Scientist: A phenylalanine sits among glutamates on the helical surface of our target, shikimate kinase from Alphaproteobacteria. What does a 64-residue minibinder need there?

Target: MMGILKSMQKIHIPKPIVLVGMMGAGKSSLGSRLADRLGLDFVDADTEIEAAAGMSIAEIFETHGEAAFRDGERRVIARLLNAEPRVLALGGGAFGDASTRADVLNRAISIWLDVPIDELVERVKRKPGKRPLLANTNVHEKITSLMHARAPHYGEADIRADISHKSHDGAINRLVELLHAHLHQNPSTA

Starting binder: MSSFRKFLEDMEGYMDGDEMDDFVRFLKSKGHEDYVKLSYEQLEKLYKEFLKEQASSSSSSSSQ

Computed backbone of the complex, before any changes:
């Protein structure tokens, strides 16, 4: 009986799935693969912010300043949360904004992609060509301090996904497993 | 394009938008309201100071 209901593993996703986590955690790469597995669209919030502004985030800071970036980020994320369910990757610090965090916690299933600091450092260092300043900074110290500042908010996410040392397929299988467990233990929430 | 924009572009993938926000607020706190006019070398130096202050992780801005 249960074997023929393997389609019970086809998860109905009633609200957006939001991925939070540090840079290098795989929010975009794993997010797009997770969306494919669930039959949902994938959206990267930073990409949407740039599309709405018609310019890069660096250009927003240069031309309009930090307040315009923050306001744009809040508006874009709120709009995406009101749309049909999809997988949404947030920029690494967006979940630190109290307004955004409250919206996500109320309207989405949030998943913290929890990757050990040593793995994050290794992933960041693997692509040094775009970041010549990394040769002159202690990447490990930077990522450690950012994690300490952000982990209390990441810890508020609905699901903490330990995806250390996993292949992409292994990480996706784990994420689907955690989502399935979450939805079955909380089939309706206020 | 300003040295500030080029600095942020060089940091793509290493510094997210929230860290850019924090860095700009740090620059203003050090008297650099017109941070777009800072040189690349000045930005590198100030970014290292910013990282040291961020590593302190205290609500007080105590310097060492």
């Amino acid at each position: 009986m249960m074997g023929i209901l393997k389609s019970m593993q086809k998860i109905h996703i009633p609200k957006p799935i939001v991925l939070v986590g540090m840079m290098g955690a795989g929010k975009s790469s794993l997010g797009s693969r997770l969306a494919d597995r669930l039959g949902l669209d994938f959206v990267d919030a930073d990409t949407e912010i740039e599309a709405a502004a018609g310019m890069s985030i660096a250009e927003i800071f240069e031309t309009h300043g930090e307040a315009a970036f923050r306001d744009g980020e809040r508006r874009v994320i709120a709009r995406l949360l009101n749309a049909e369910p999809r997988v949404l990757a947030l920029g690494g610090g967006a979940f630190g904004d109290a307004s955004t965090r409250a919206d996500v916690l109320n309207r989405a299933i949030s998943i913290w992609l929890d990757v050990p600091i040593d793995e994050l450092v290794e992933r960041v260092k693997r692509k040094p060509g775009k970041r010549p300043l990394l040769a002159n900074t202690n990447v490990h110290e930077k990522i450690t301090s950012l994690m300490h500042a952000r982990a209390p908010h990441y810890g508020e996410a609905d699901i903490r996904a330990d995806i250390s040392h996993k292949s992409h397929d292994g990480a996706i299988n784990r994420l689907v497993e955690l989502l399935h467990a979450h939805l079955h233990q909380n089939p309706s929430t206020a | 394009m300003s040295s500030f924009r080029k600095f942020l572009e060089d940091m793509e993938g290493y510094m997210d938008g929230d860290e850019m926000d924090d860095f700009v607020r740090f620059l203003k706190s050090k008297g650099h309201e017109d941070y777009v006019k800072l040189s690349y070398e000045q930005l590198e130096k100030l970014y290292k100071e910013f990282l040291k202050e961020q590593a302190s992780s205290s609500s007080s801005s105590s310097s060492q």

Colleague: That ring is target F61. Every structure and binding effect we discuss is computed, not measured.

Scientist: With the starting design as incumbent, what does F7->L + Y14->L do? Binder F7, in helix 1, has no lasting contact; loop residue Y14 touches target V124 and V139, and its backbone hydrogen-bonds to K142.

Colleague: Predicted affinity decreases. L14 keeps the backbone bond and rests against K142 but leaves both valines, while L7 grazes target L133. Leucine may lack tyrosine's reach, though either change could be responsible.

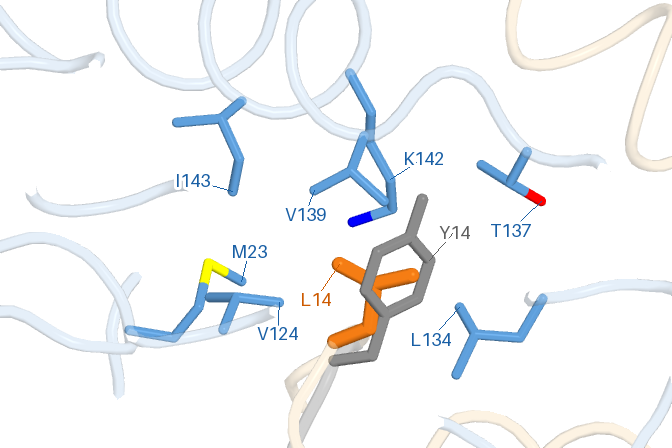
Y14->L near target V124, V139 and K142, with the old side chain gray, the new orange and target residues blue. In every panel, a dashed line is a polar contact in that particular model; some don't hold up in repeat predictions, and the text doesn't count them.

Scientist: And Y47->M, in helix 3? That tyrosine only brushes target K142.

Colleague: The mutant is a far poorer predicted binder. M47 makes no persistent contact, but so small a loss doesn't explain the result.

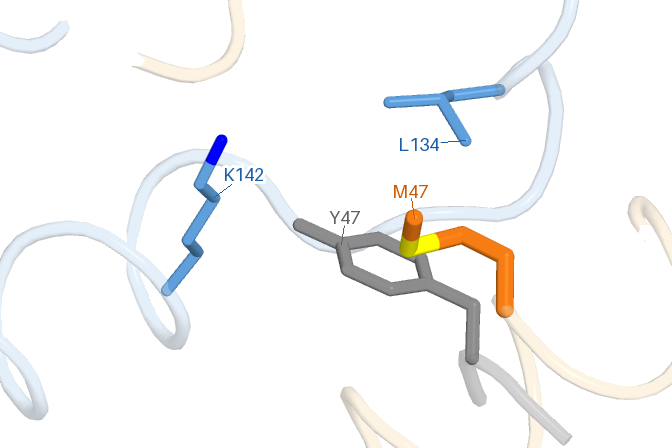
Y47->M beside target L134 and K142.

Scientist: What about M20->K + Y35->F? M20, in helix 2, lies against target F61, and loop residue Y35 hydrogen-bonds to F61's backbone.

Colleague: Predicted binding is greatly reduced, and the binder cannot be placed reliably. Burying a charge or removing the tyrosine hydroxyl could each be costly.

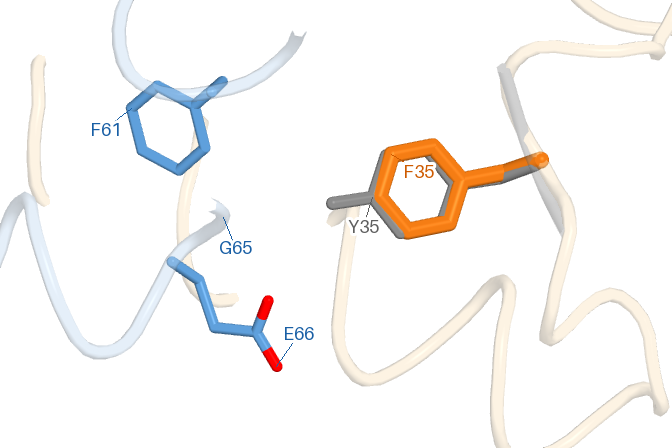
Y35->F overlaid on the incumbent's pose, near target F61, G65 and E66.

Scientist: V24, in helix 2, contacts target F61 and E66. How does V24->E fare?

Colleague: It is computed to be very unfavorable, with no dependable binding arrangement. A carboxylate probably suits neither the nonpolar ring nor the acidic E66.

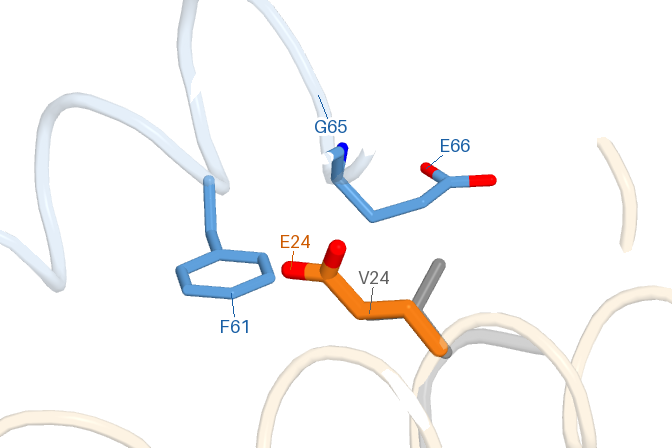
V24->E overlaid on the incumbent's pose, near target F61 and E66.

Scientist: Take R5->K + M20->F. R5, in helix 1, forms salt bridges with target E59 and E62, while M20 meets F61.

Colleague: Predicted affinity decreases sharply, and the binder's placement becomes uncertain. Lysine keeps the charge and phenylalanine stays nonpolar, so shape may matter at one or both positions.

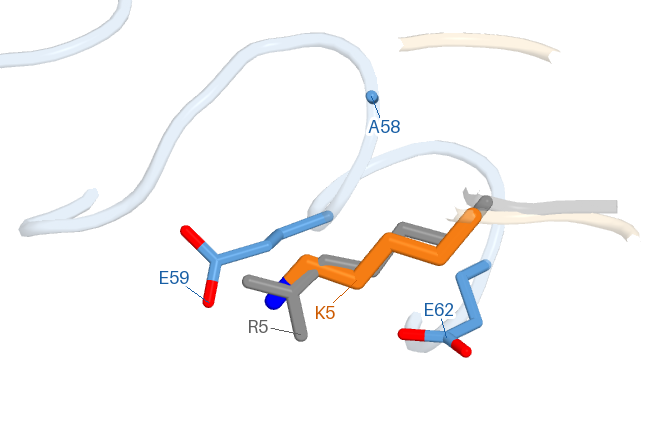
R5->K overlaid on the incumbent's pose, near target E59 and E62.

Scientist: What of L8->Q, where helix 1 rests on target A58 and F61?

Colleague: The predicted effect is strongly negative, and no trustworthy complex emerges. Glutamine likely spoils a hydrophobic contact by burying a polar amide.

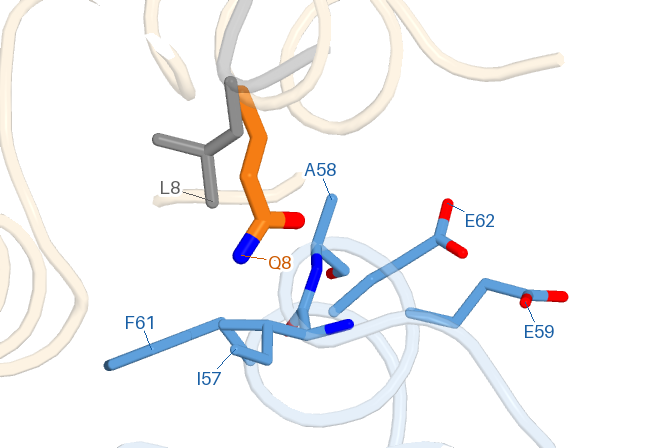
L8->Q overlaid on the incumbent's pose, near target A58 and F61.

Scientist: And R5->N + Y35->F, changing the partners of the target's glutamate pair and F61 backbone?

Colleague: This is a much poorer predicted binder, without a reliable pose. Asparagine cannot form salt bridges and phenylalanine lacks the hydroxyl, but their costs cannot be separated.

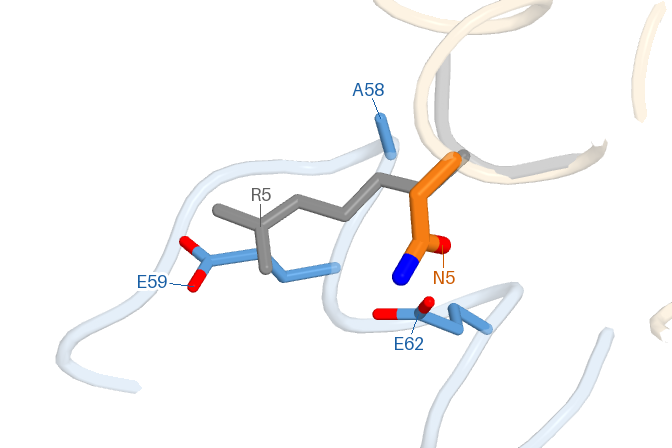
R5->N overlaid on the incumbent's pose, near target E59 and E62.

Scientist: G17, in helix 2, hardly reaches target F61 and F69. What happens with G17->S?

Colleague: Predicted affinity increases, and this mutant becomes the incumbent. S17 hydrogen-bonds to target D46 and nestles against I57 and F69. It seems to fill a small gap while giving the aspartate a partner.

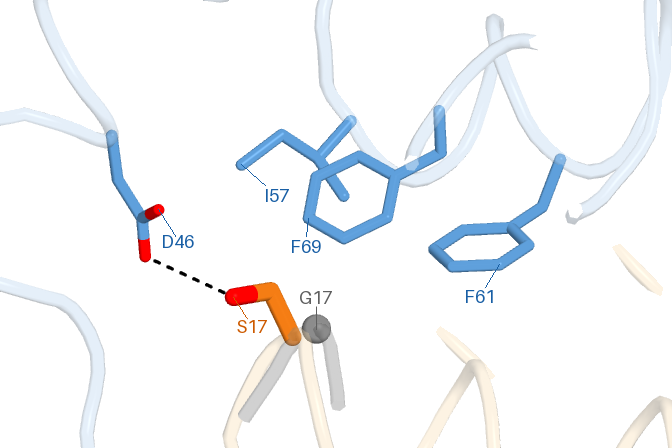
G17->S among target D46, I57, F61 and F69.

Scientist: From there, consider S17->T + A55->D. S17 has those contacts, and A55, in helix 3, touches target E141.

Colleague: Predicted binding is reduced. T17 still meets I57 and F69 but loses the D46 bond, and D55 puts negative charge near E141. Either could account for the decline.

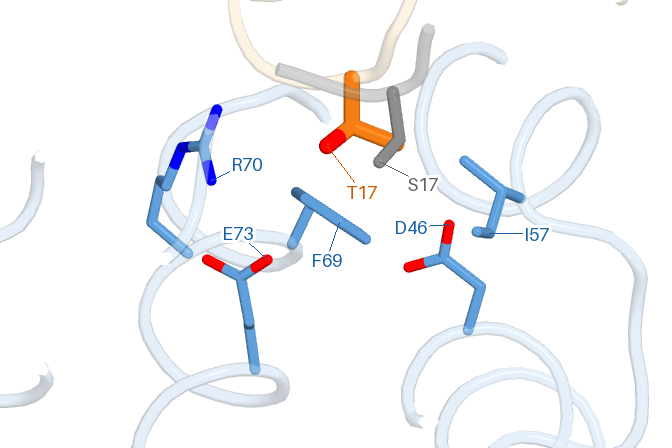
S17->T near target D46, I57 and F69.

Scientist: How about S2->A? This loop serine hydrogen-bonds to target E62 through both backbone and side chain.

Colleague: The change is computed to be highly unfavorable. A2 holds no stable contact, suggesting that the hydroxyl helps anchor the binder's N-terminus.

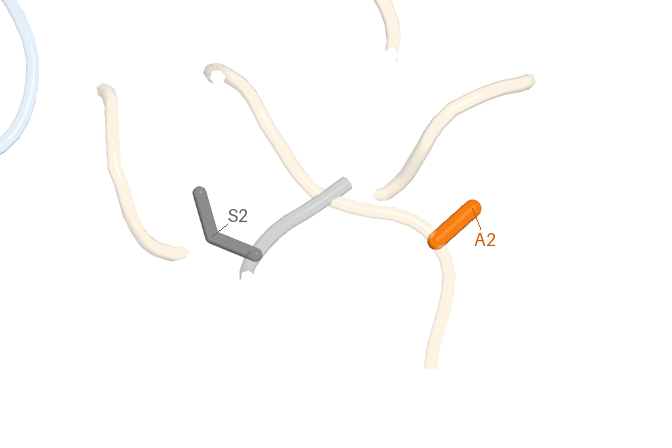
S2->A with the old binder overlaid on the new pose, and no target residue near enough to draw.

Scientist: Loop residue D16 touches target M23 and forms a salt bridge with R150. What does D16->S do?

Colleague: Predicted affinity decreases steeply. S16 only skims both residues. Binder Y40 gains a hydrogen bond to target R131, apparently too little to replace the charge pair.

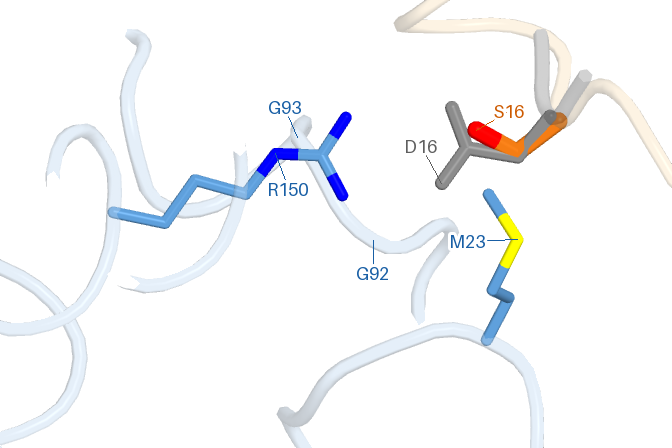
D16->S beside target M23 and R150.

Scientist: And K6->R + D21->A? K6, in helix 1, has no regular partner; D21, in helix 2, contacts target F61 and E66 and pairs with R70.

Colleague: That is a better predicted binder, so both changes join the incumbent. R6 stays unengaged, A21 lies against F61, and binder D22 takes up a salt bridge with R70. Removing an acid beside F61 and E66 plausibly helps, although neither change appears alone.

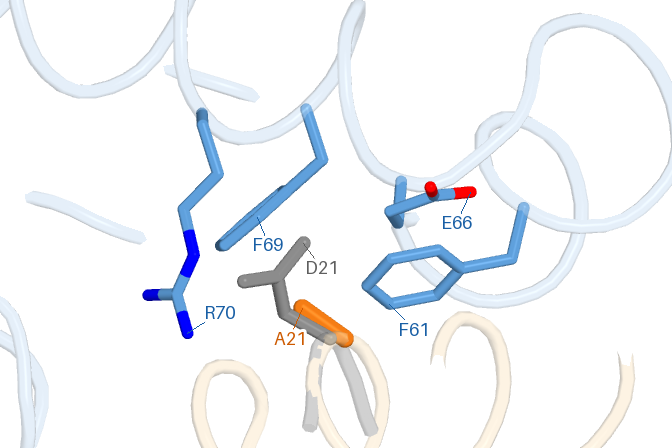
D21->A near target F61, E66 and R70.

Scientist: What about D18->N, in helix 2? D18 forms a salt bridge with target R70 and hydrogen-bonds to the backbone of G92, G93 and A94, but sits near acidic E73.

Colleague: Predicted binding is essentially unchanged, and the incumbent stays. N18 keeps those backbone partners and trades the R70 bridge for a hydrogen bond to E73. Lost attraction and relieved repulsion may cancel.

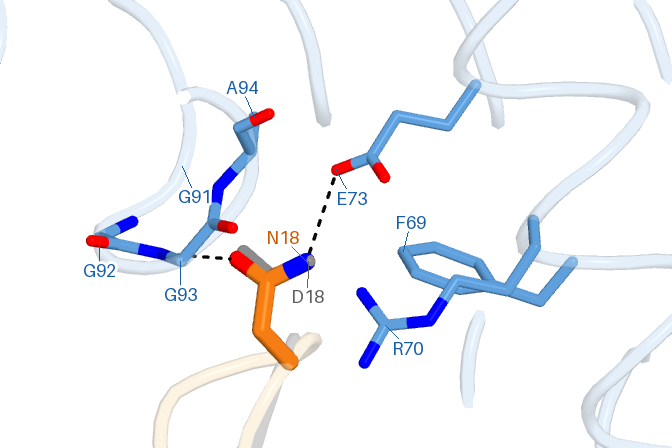
D18->N among target R70, E73, G92, G93 and A94.

Scientist: How does M20->L fare, given methionine's contact with target F61?

Colleague: The predicted effect is large and negative. L20 still touches F61, but binder L8 loses that ring and S2 loses its backbone bond to target E62, despite new contacts elsewhere. Flexible, unbranched methionine may fit in a way its replacements cannot.

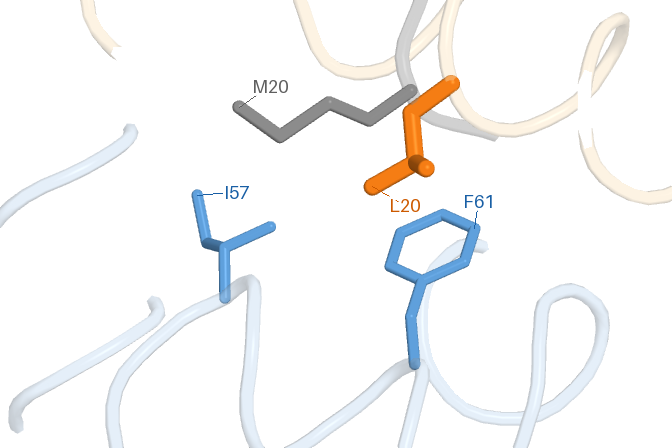
M20->L beside target I57 and F61.

Scientist: And Y14->N + Y35->E? Y14 now lies against target V124, R131 and L134, with its backbone bonded to K142; Y35 bonds to F61's backbone.

Colleague: Predicted binding is severely reduced. N14 keeps the K142 bond but exchanges its other partners for target A135, and E35 scarcely reaches F61. Binder D10 and E12 also lose backbone bonds to R131. Either tyrosine, or both, may matter.

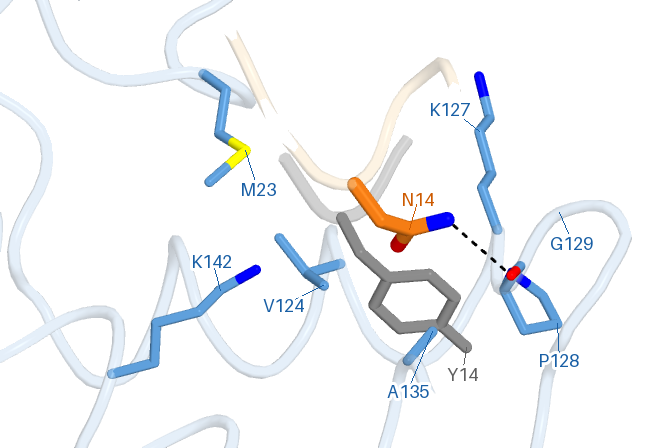
Y14->N near target V124, A135 and K142.

Scientist: Which design is best overall?

Colleague: The one carrying K6->R + G17->S + D21->A, a far better predicted binder than the start, with a confidently modelled interface.

Final binder: MSSFRRFLEDMEGYMDSDEMADFVRFLKSKGHEDYVKLSYEQLEKLYKEFLKEQASSSSSSSSQ

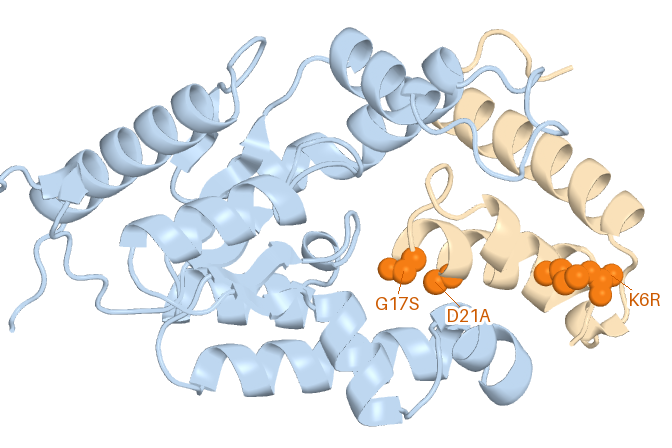
The final complex, with the target pale blue, the binder pale orange and side chains differing from the start as orange spheres.

Scientist: So what does this target want?

Colleague: The predictions favor a fitted nonpolar surface around target F61: binder L8, V24 and M20, where even leucine fares poorly. They also favor S2 bonding to target E62, S17 bonding to target D46, and acidic D16 facing target R150. Binder position 18 accepts aspartate or asparagine.

Combined changes suggest, less firmly, keeping binder R5 beside the target's glutamates, tyrosines at 14 and 35, and alanine at 21. For predicted binding, avoid polar or charged side chains against the ring of target F61, and probably new acids beside its E66 or E141.